Mutating an antibody Fv against an acyl carrier protein

The target is an acyl carrier protein from Actinocrinis sp., or possibly one domain of it.

Target sequence: MNARMLTLAPEQREAALREWLVHRLARYLGRLDIDPLVPLAEYGIDSLVALNLYGDVEEELGLPVDVTVVLDYPTVAALAEHLSQQADDSRAQSGTIAPGGTPPRDGRNSERSRP

Starting Fv, with heavy (HC) and light (LC) chains each numbered sequentially: VH: EVQLVQSGAEVKKPGESLKISCKGSGYRFNKYLLGWVRQMPGKGLEWMGIIAPAFGDARYSPSFQGQVTISADKSISTAYLQWSSLKASDTAMYYCARVHRKSQAFDFWGQGTLVTVSS VL: DIVMTQSPDSLAVSLGERATINCKSSQSLVDSENQKNNLAWYQQKPGQPPKLLIYWASTRASGVPDRFSGSGSGTDFTLTISSLQAEDVAVYYCQQQLLFSYTFGQGTKVEIK

Structure prediction before any mutation:
Amino acid sequence: MNARMLTLAPEQREAALREWLVHRLARYLGRLDIDPLVPLAEYGIDSLVALNLYGDVEEELGLPVDVTVVLDYPTVAALAEHLSQQADDSRAQSGTIAPGGTPPRDGRNSERSRP
Amino acid sequence: EVQLVQSGAEVKKPGESLKISCKGSGYRFNKYLLGWVRQMPGKGLEWMGIIAPAFGDARYSPSFQGQVTISADKSISTAYLQWSSLKASDTAMYYCARVHRKSQAFDFWGQGTLVTVSS
Amino acid sequence: DIVMTQSPDSLAVSLGERATINCKSSQSLVDSENQKNNLAWYQQKPGQPPKLLIYWASTRASGVPDRFSGSGSGTDFTLTISSLQAEDVAVYYCQQQLLFSYTFGQGTKVEIK
Repeated sequence: MNARMLTLAPEQREAALREWLVHRLARYLGRLDIDPLVPLAEYGIDSLVALNLYGDVEEELGLPVDVTVVLDYPTVAALAEHLSQQADDSRAQSGTIAPGGTPPRDGRNSERSRP
Repeated sequence: EVQLVQSGAEVKKPGESLKISCKGSGYRFNKYLLGWVRQMPGKGLEWMGIIAPAFGDARYSPSFQGQVTISADKSISTAYLQWSSLKASDTAMYYCARVHRKSQAFDFWGQGTLVTVSS
Repeated sequence: DIVMTQSPDSLAVSLGERATINCKSSQSLVDSENQKNNLAWYQQKPGQPPKLLIYWASTRASGVPDRFSGSGSGTDFTLTISSLQAEDVAVYYCQQQLLFSYTFGQGTKVEIK
């Protein structure tokens, strides 16, 4: 269902993820105009919203992310980019494609354990 | 099978502290919000607050803000409701309930903990 | 803060007859994204914890008999028991779930006439 967006080409997938995230967060935050570049803290995100969004990501997208993923990537744009990269990493693991140099994360070292 | 098992009944005096527990099993405890509900004798249900166990942060109903502390220990799938100084008006049945992520309805309930506070 | 008001406070219904419980919210409970109403109904039998009956205003929870149905949208909601049975003697509560707030109505006691 929503996992079908993960098979899109990378730029289309990232855009689809931004739209999906905006709609989810609009529901949870009671806002109709989430800007993908504005930090979610400015919209009043808290642990309740973060937990619910994490659950939606895990169930609907099937991506192996930490429960804190929303807090680590605090804008819709950053989160969509991260989820898009996770989808590529998952496909690379299952297909024997050797990537020609994985870009570093945005100066952040992801050392968090999964739940 | 989803279960929420609460600690046993308590008989206390005004001014004493108390911490009651709710242990979840049969589901991924850290994936769901968990709520606490008060029911005073002969009265209806009152939402007290909810907690995100993975983060340990709680949100309180305005009527209960500052009156109780809601916490969790995610490593043992347990949530807590705590008073620093009980009052006679805290005499009630207390329920925990799991919050269904999509609908936000309380889909599974603990058996309840009766707290009696009297001199 | 959303106020939830049920009516009546109590009703007595003969076995096999229809019971109707109303719930009114001080503001709309419709989620503009998915068009679902953030409203649930619970049954509490004497000496037992509450049990979820209906969520999204009209969706029966698993294992709930067909005689229970929910309807309504926006601010006005109804729980109907189409043919009251003895085991349906209970207090019934509506609850709103808008924006991580979870206010209950005051309850409606249903008895056998």

Every structure here, and every judgment that binding rises, falls or holds, comes from computation rather than measurement.

The first trial, HC Asn30Tyr + HC Gln104Glu, leaves predicted affinity about unchanged. In CDR-H1, HC Asn30 only grazes target Leu51, whereas the larger tyrosine rests against target Val67. In CDR-H3, the glutamate turns a marginal contact with target Asn52 into a hydrogen bond, but HC Arg101 stops packing on that same asparagine. The gains may be too small to outweigh this loss, and the starting design remains the incumbent, the best design so far.

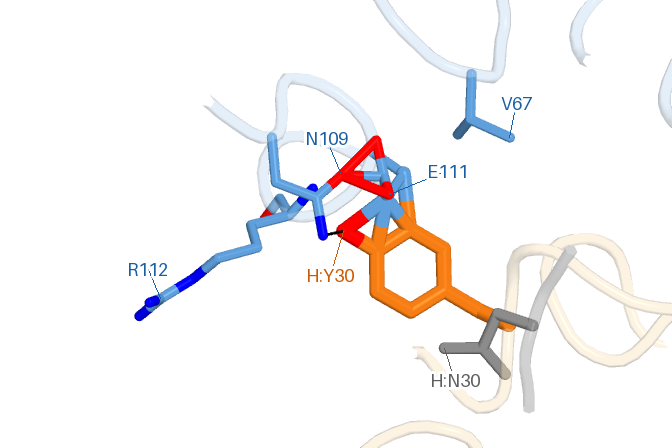
HC Asn30Tyr with target Val67, showing the old side chain in gray, the new one in orange and target residues in blue. In every panel, a dashed line is a polar contact in that particular model; the description keeps to bonds found in a majority of the models.

With HC Phe55Met + HC Lys102His, predicted affinity decreases. The ring of HC Phe55, in CDR-H2, covers a largely nonpolar patch formed by target Ser47, Ala50, Leu51, Val67, Thr68 and Leu71, of which methionine keeps only Ser47. In CDR-H3, histidine trades the lysine's salt bridges to target Asp56 and Glu60 for packing and a hydrogen bond to Glu60. Uncovering the patch is a plausible cost, although either mutation could contribute. Neither is kept.

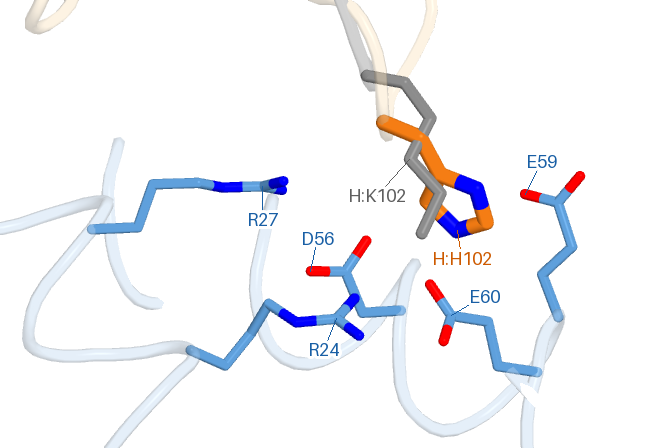
HC Lys102His with target Arg24, Arg27, Asp56, Glu59 and Glu60.

HC Lys31Leu + HC Ser103Thr is predicted to stabilize the complex. Leucine, in CDR-H1, gives up the lysine's salt bridge to target Glu58 and lies against target Gly55 and Glu58 instead. Glycine leaves an opening on a helix surface that a nonpolar side chain can cover, and exposed salt bridges are often worth little. Nearby, HC Tyr32 now packs on target Glu59, and HC Arg101 hydrogen-bonds to the backbone of target Gly55. Neither residue at HC 103, in CDR-H3, has a steady target contact, though an indirect effect is possible. Both mutations enter the incumbent.

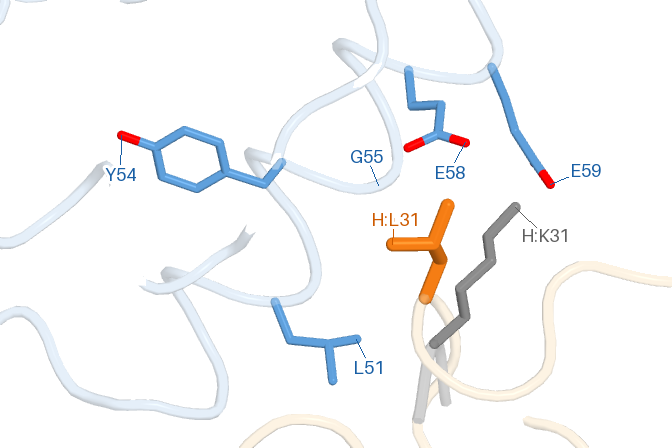
HC Lys31Leu with target Leu51, Tyr54, Gly55, Glu58 and Glu59.

HC Leu33Ser + LC Phe100Glu scores far below the incumbent and cannot be placed on the target with confidence. In the incumbent, HC Leu33 of CDR-H1 touches target Leu48 and Leu51, while LC Phe100 of CDR-L3 touches target Leu48 and Val49. Shrinking one to a polar residue and charging the other probably strips the cover from this hydrophobic stretch of helix. The pair is dropped.

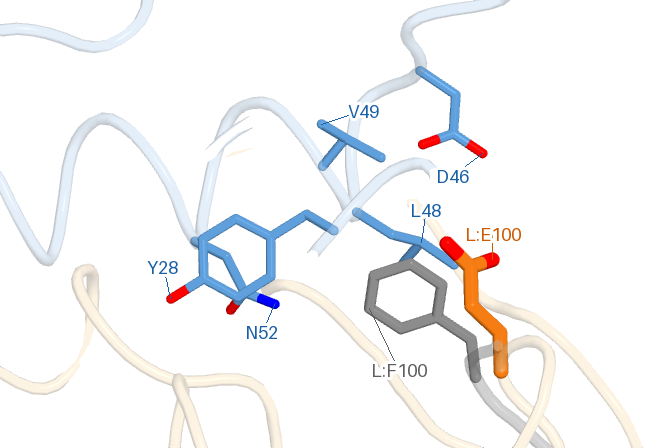
LC Phe100Glu, laid onto the incumbent's pose, with target Tyr28, Asp46, Leu48, Val49 and Asn52.

The next trial, HC Lys102Glu + LC Glu33Tyr, yields a better predicted binder. HC Lys102 pairs with target Glu60 but also sits near the like charge of target Arg24. Glutamate removes that repulsion and forms a salt bridge with target Arg27. In CDR-L1, tyrosine replaces a hydrogen bond to target His23 with broader packing across target His23, Ala26 and Leu32. Both changes look chemically suitable, and their contributions cannot be separated. This variant becomes the incumbent.

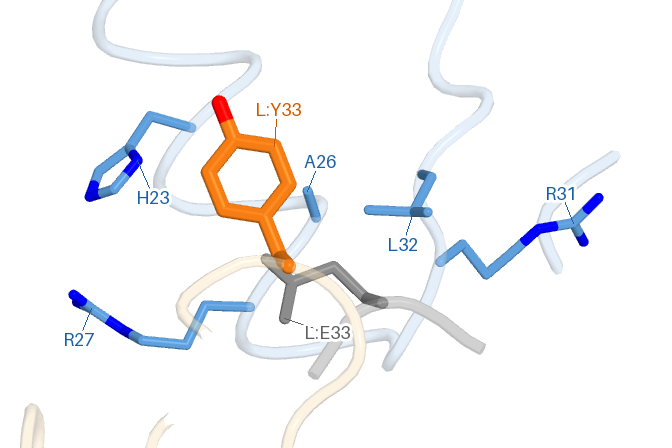
LC Glu33Tyr with target His23, Ala26, Arg27, Arg31 and Leu32.

Predicted affinity decreases sharply with HC Leu31Ile + HC Phe55Gly. Isoleucine still meets target Gly55 and Glu59 but loses Glu58, while glycine has no side chain to cover the patch around target Leu51 and Val67. The pose shifts, HC Ala54 leaves target Val67, and the salt bridge from HC Glu102 to target Arg27 breaks. Losing the ring is the likelier cause, suggesting that it helps seat the whole Fv. The incumbent stands.

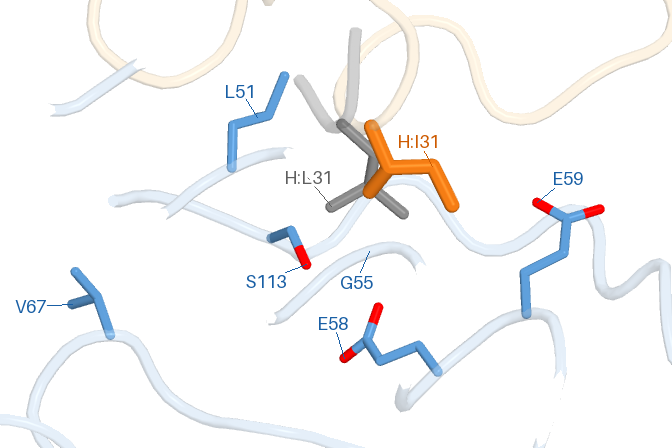
HC Leu31Ile with target Leu51, Gly55, Glu58, Glu59 and Val67.

HC Leu33Tyr + HC Arg98Leu is predicted to destabilize the complex severely, and no reliable pose emerges. Tyrosine may be too bulky for the space that leucine fills against target Leu48 and Leu51. HC Arg98 has no steady target contact, but it lies at the base of CDR-H3, where arginine often supports loop shape. Either explanation is possible, and both mutations are discarded.

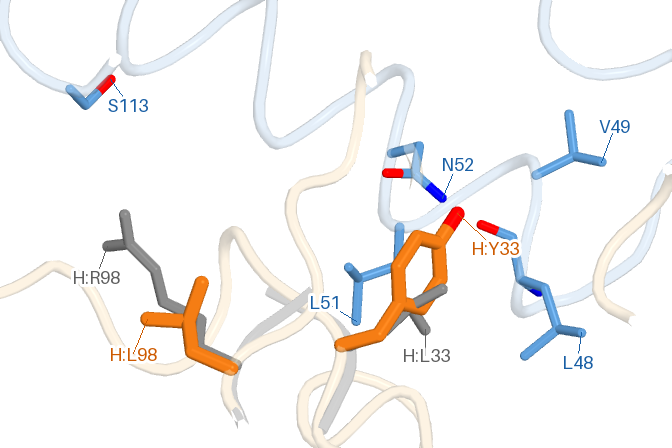
HC Leu33Tyr + HC Arg98Leu, laid onto the incumbent's pose, with target Leu48, Val49, Leu51 and Asn52.

LC Ser32Tyr + LC Tyr55Trp scores about level with the incumbent. In CDR-L1, serine brushes the target loop from Gly30 to Leu32, and tyrosine packs on target Leu32. Framework position LC 55 makes no steady target contact with either ring, and HC Glu102 loses its packing on target Arg27. Extra aromatic bulk at this edge seems to bring no net benefit, and it is not carried forward.

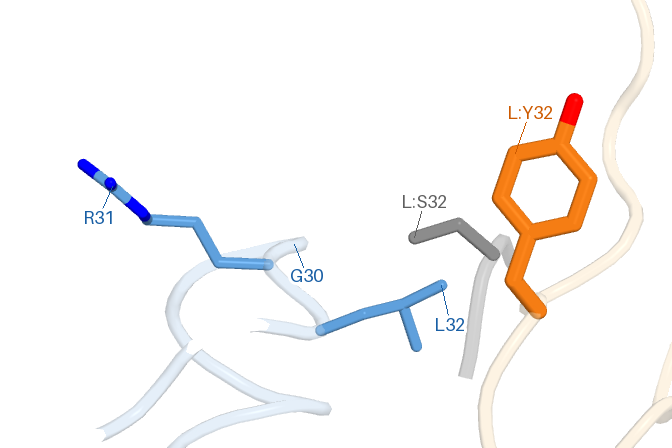
LC Ser32Tyr with target Gly30, Arg31 and Leu32.

LC Asp31Ala + LC Phe100Tyr is predicted to boost binding. Tyrosine preserves the ring's contacts with target Leu48 and Val49 and adds hydrogen bonds to target Asn52 and the backbone of target Tyr28. A hydroxyl suits this spot because polar partners border the hydrophobic surface. In CDR-L1, alanine gives up only a faint contact with target Arg27, and LC Tyr33 moves onto that arginine, leaving target His23 and Leu32. The new hydrogen bonds are a likely source of the gain, though the tyrosine is not tested alone. Both mutations join the incumbent.

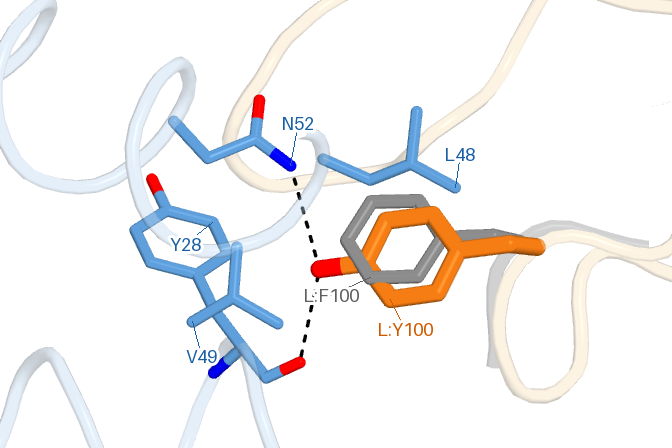
LC Phe100Tyr with target Tyr28, Leu48, Val49 and Asn52.

HC Leu31Phe + LC Leu99Glu gives a poorer predicted binder. Phenylalanine reaches target Tyr54 and keeps Gly55 and Glu58, but lets go of Glu59. In CDR-L3, leucine lightly touches target Leu29 and Gly30, whereas glutamate finds no steady partner, and LC Ser32 loses contact with target Leu32. An unpaired charge at the interface edge may account for the decline, as may the ring's different fit. The incumbent is retained.

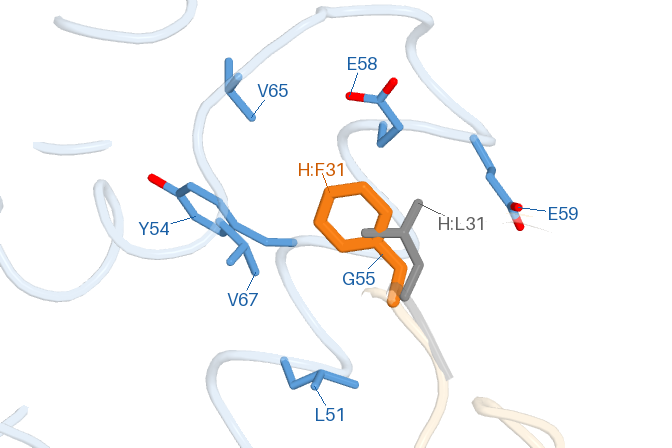
HC Leu31Phe with target Leu51, Tyr54, Gly55, Glu58 and Glu59.

HC Ala52Val + LC Tyr100Arg is predicted to diminish binding greatly. Arginine forms a salt bridge with target Asp46 and still touches target Leu48, but it forfeits both of the tyrosine's hydrogen bonds and the packing on target Val49. In CDR-H2, valine extends the alanine's contact with target Leu51 to Ser47 and Leu48, yet HC Asp57 stops packing on target Ser47, possibly through crowding. The new contacts apparently cannot replace a well-fitted ring, and the variant is set aside.

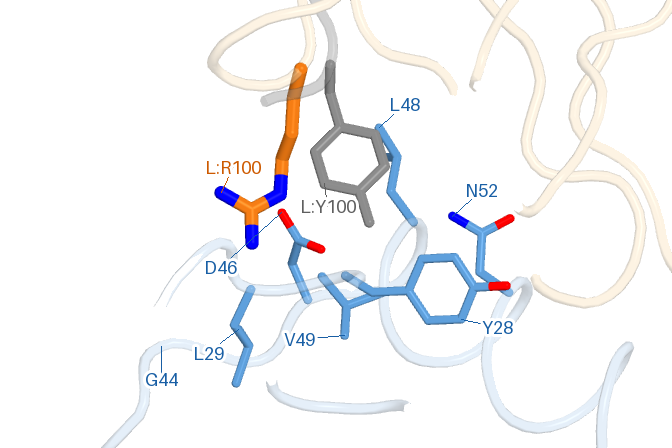
LC Tyr100Arg with target Tyr28, Asp46, Leu48, Val49 and Asn52.

HC Leu31Gln + HC Ala54Thr scores far below the incumbent. Glutamine stays on target Gly55 and hydrogen-bonds to target Glu58, but both it and HC Tyr32 lose packing on target Glu59. In CDR-H2, threonine touches target Val67 just as alanine does. These modest differences do not explain so large a drop, and neither mutation is adopted.

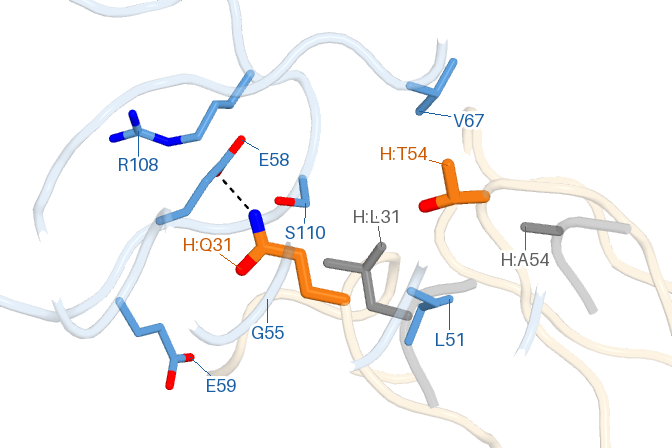
HC Leu31Gln + HC Ala54Thr with target Leu51, Gly55, Glu58, Glu59 and Val67.

With HC Pro53Tyr + HC Arg101Met, predicted affinity decreases steeply and the pose becomes uncertain. In the incumbent, HC Arg101 of CDR-H3 packs on target Tyr28, Asn52 and Gly55, hydrogen-bonds to the Gly55 backbone, and forms salt bridges with target Asp56 and Glu59. Methionine can supply neither the charge nor the hydrogen bond donors. HC Pro53 hardly meets target Leu51, but replacing it may also reshape CDR-H2. The incumbent is unchanged.

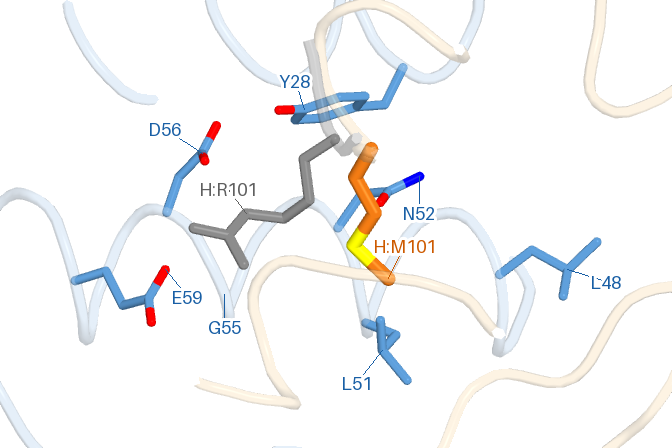
HC Arg101Met, laid onto the incumbent's pose, with target Tyr28, Asn52, Gly55, Asp56 and Glu59.

HC Leu31Ser + HC Phe55Leu roughly preserves predicted affinity. Leucine at HC 55 covers target Ser47, Leu51, Val67 and Leu71, much more of the patch than methionine does, so an aromatic ring appears dispensable if coverage remains. Serine at HC 31 touches only target Tyr54, and HC Tyr32 loses its contacts with target Glu59. Unless the two mutations offset each other, leucine is not essential at HC 31, and lost packing on Glu59 alone is unlikely to explain the earlier declines. The incumbent stays.

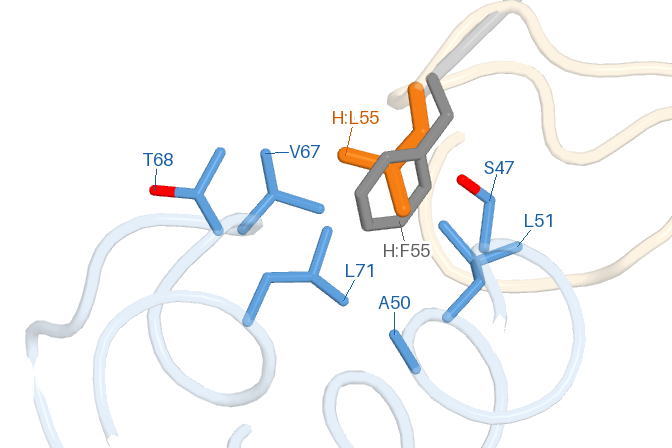
HC Phe55Leu with target Ser47, Ala50, Leu51, Val67, Thr68 and Leu71.

The best design overall carries HC Lys31Leu + HC Lys102Glu + HC Ser103Thr + LC Asp31Ala + LC Glu33Tyr + LC Phe100Tyr. It is a far better predicted binder than the starting Fv, and its interface is modelled with confidence.

Final sequences: VH: EVQLVQSGAEVKKPGESLKISCKGSGYRFNLYLLGWVRQMPGKGLEWMGIIAPAFGDARYSPSFQGQVTISADKSISTAYLQWSSLKASDTAMYYCARVHRETQAFDFWGQGTLVTVSS VL: DIVMTQSPDSLAVSLGERATINCKSSQSLVASYNQKNNLAWYQQKPGQPPKLLIYWASTRASGVPDRFSGSGSGTDFTLTISSLQAEDVAVYYCQQQLLYSYTFGQGTKVEIK

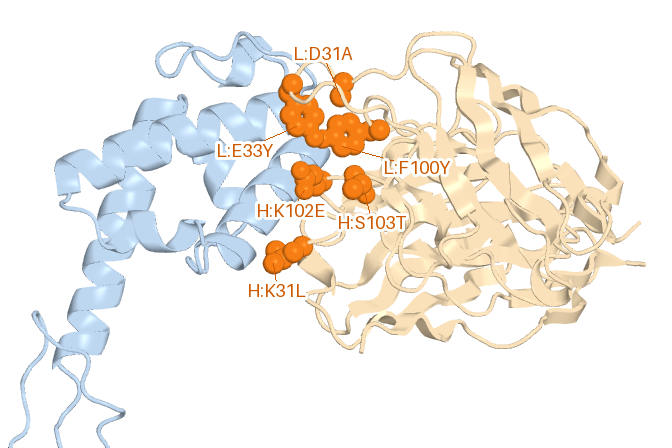
The final complex, with the target in pale blue, the binder in pale orange and side chains that differ from the start as orange spheres.

The predictions favor a binder that covers the hydrophobic surface around target Leu48, Val49, Leu51 and Val67. That means leucine at HC 33, phenylalanine or perhaps leucine at HC 55, and tyrosine at LC 100, whose hydroxyl also reaches target Asn52 and the Tyr28 backbone. Around this core they favor matched charges, with HC Arg101 facing target Asp56 and Glu59, and HC Glu102 facing target Arg27. At the edges, leucine at HC 31 and tyrosine at LC 33 provide useful packing, although HC 31 may tolerate serine.

Since the mutations come in pairs, the cautions are inferences. The predictions disfavor charge at LC 100, a much smaller or larger residue at HC 33, poor coverage from HC 55 and loss of HC Arg101, and they give no reason to enlarge the alanines at HC 52 and HC 54. Above all, they argue against trading close packing on the hydrophobic core for a new salt bridge.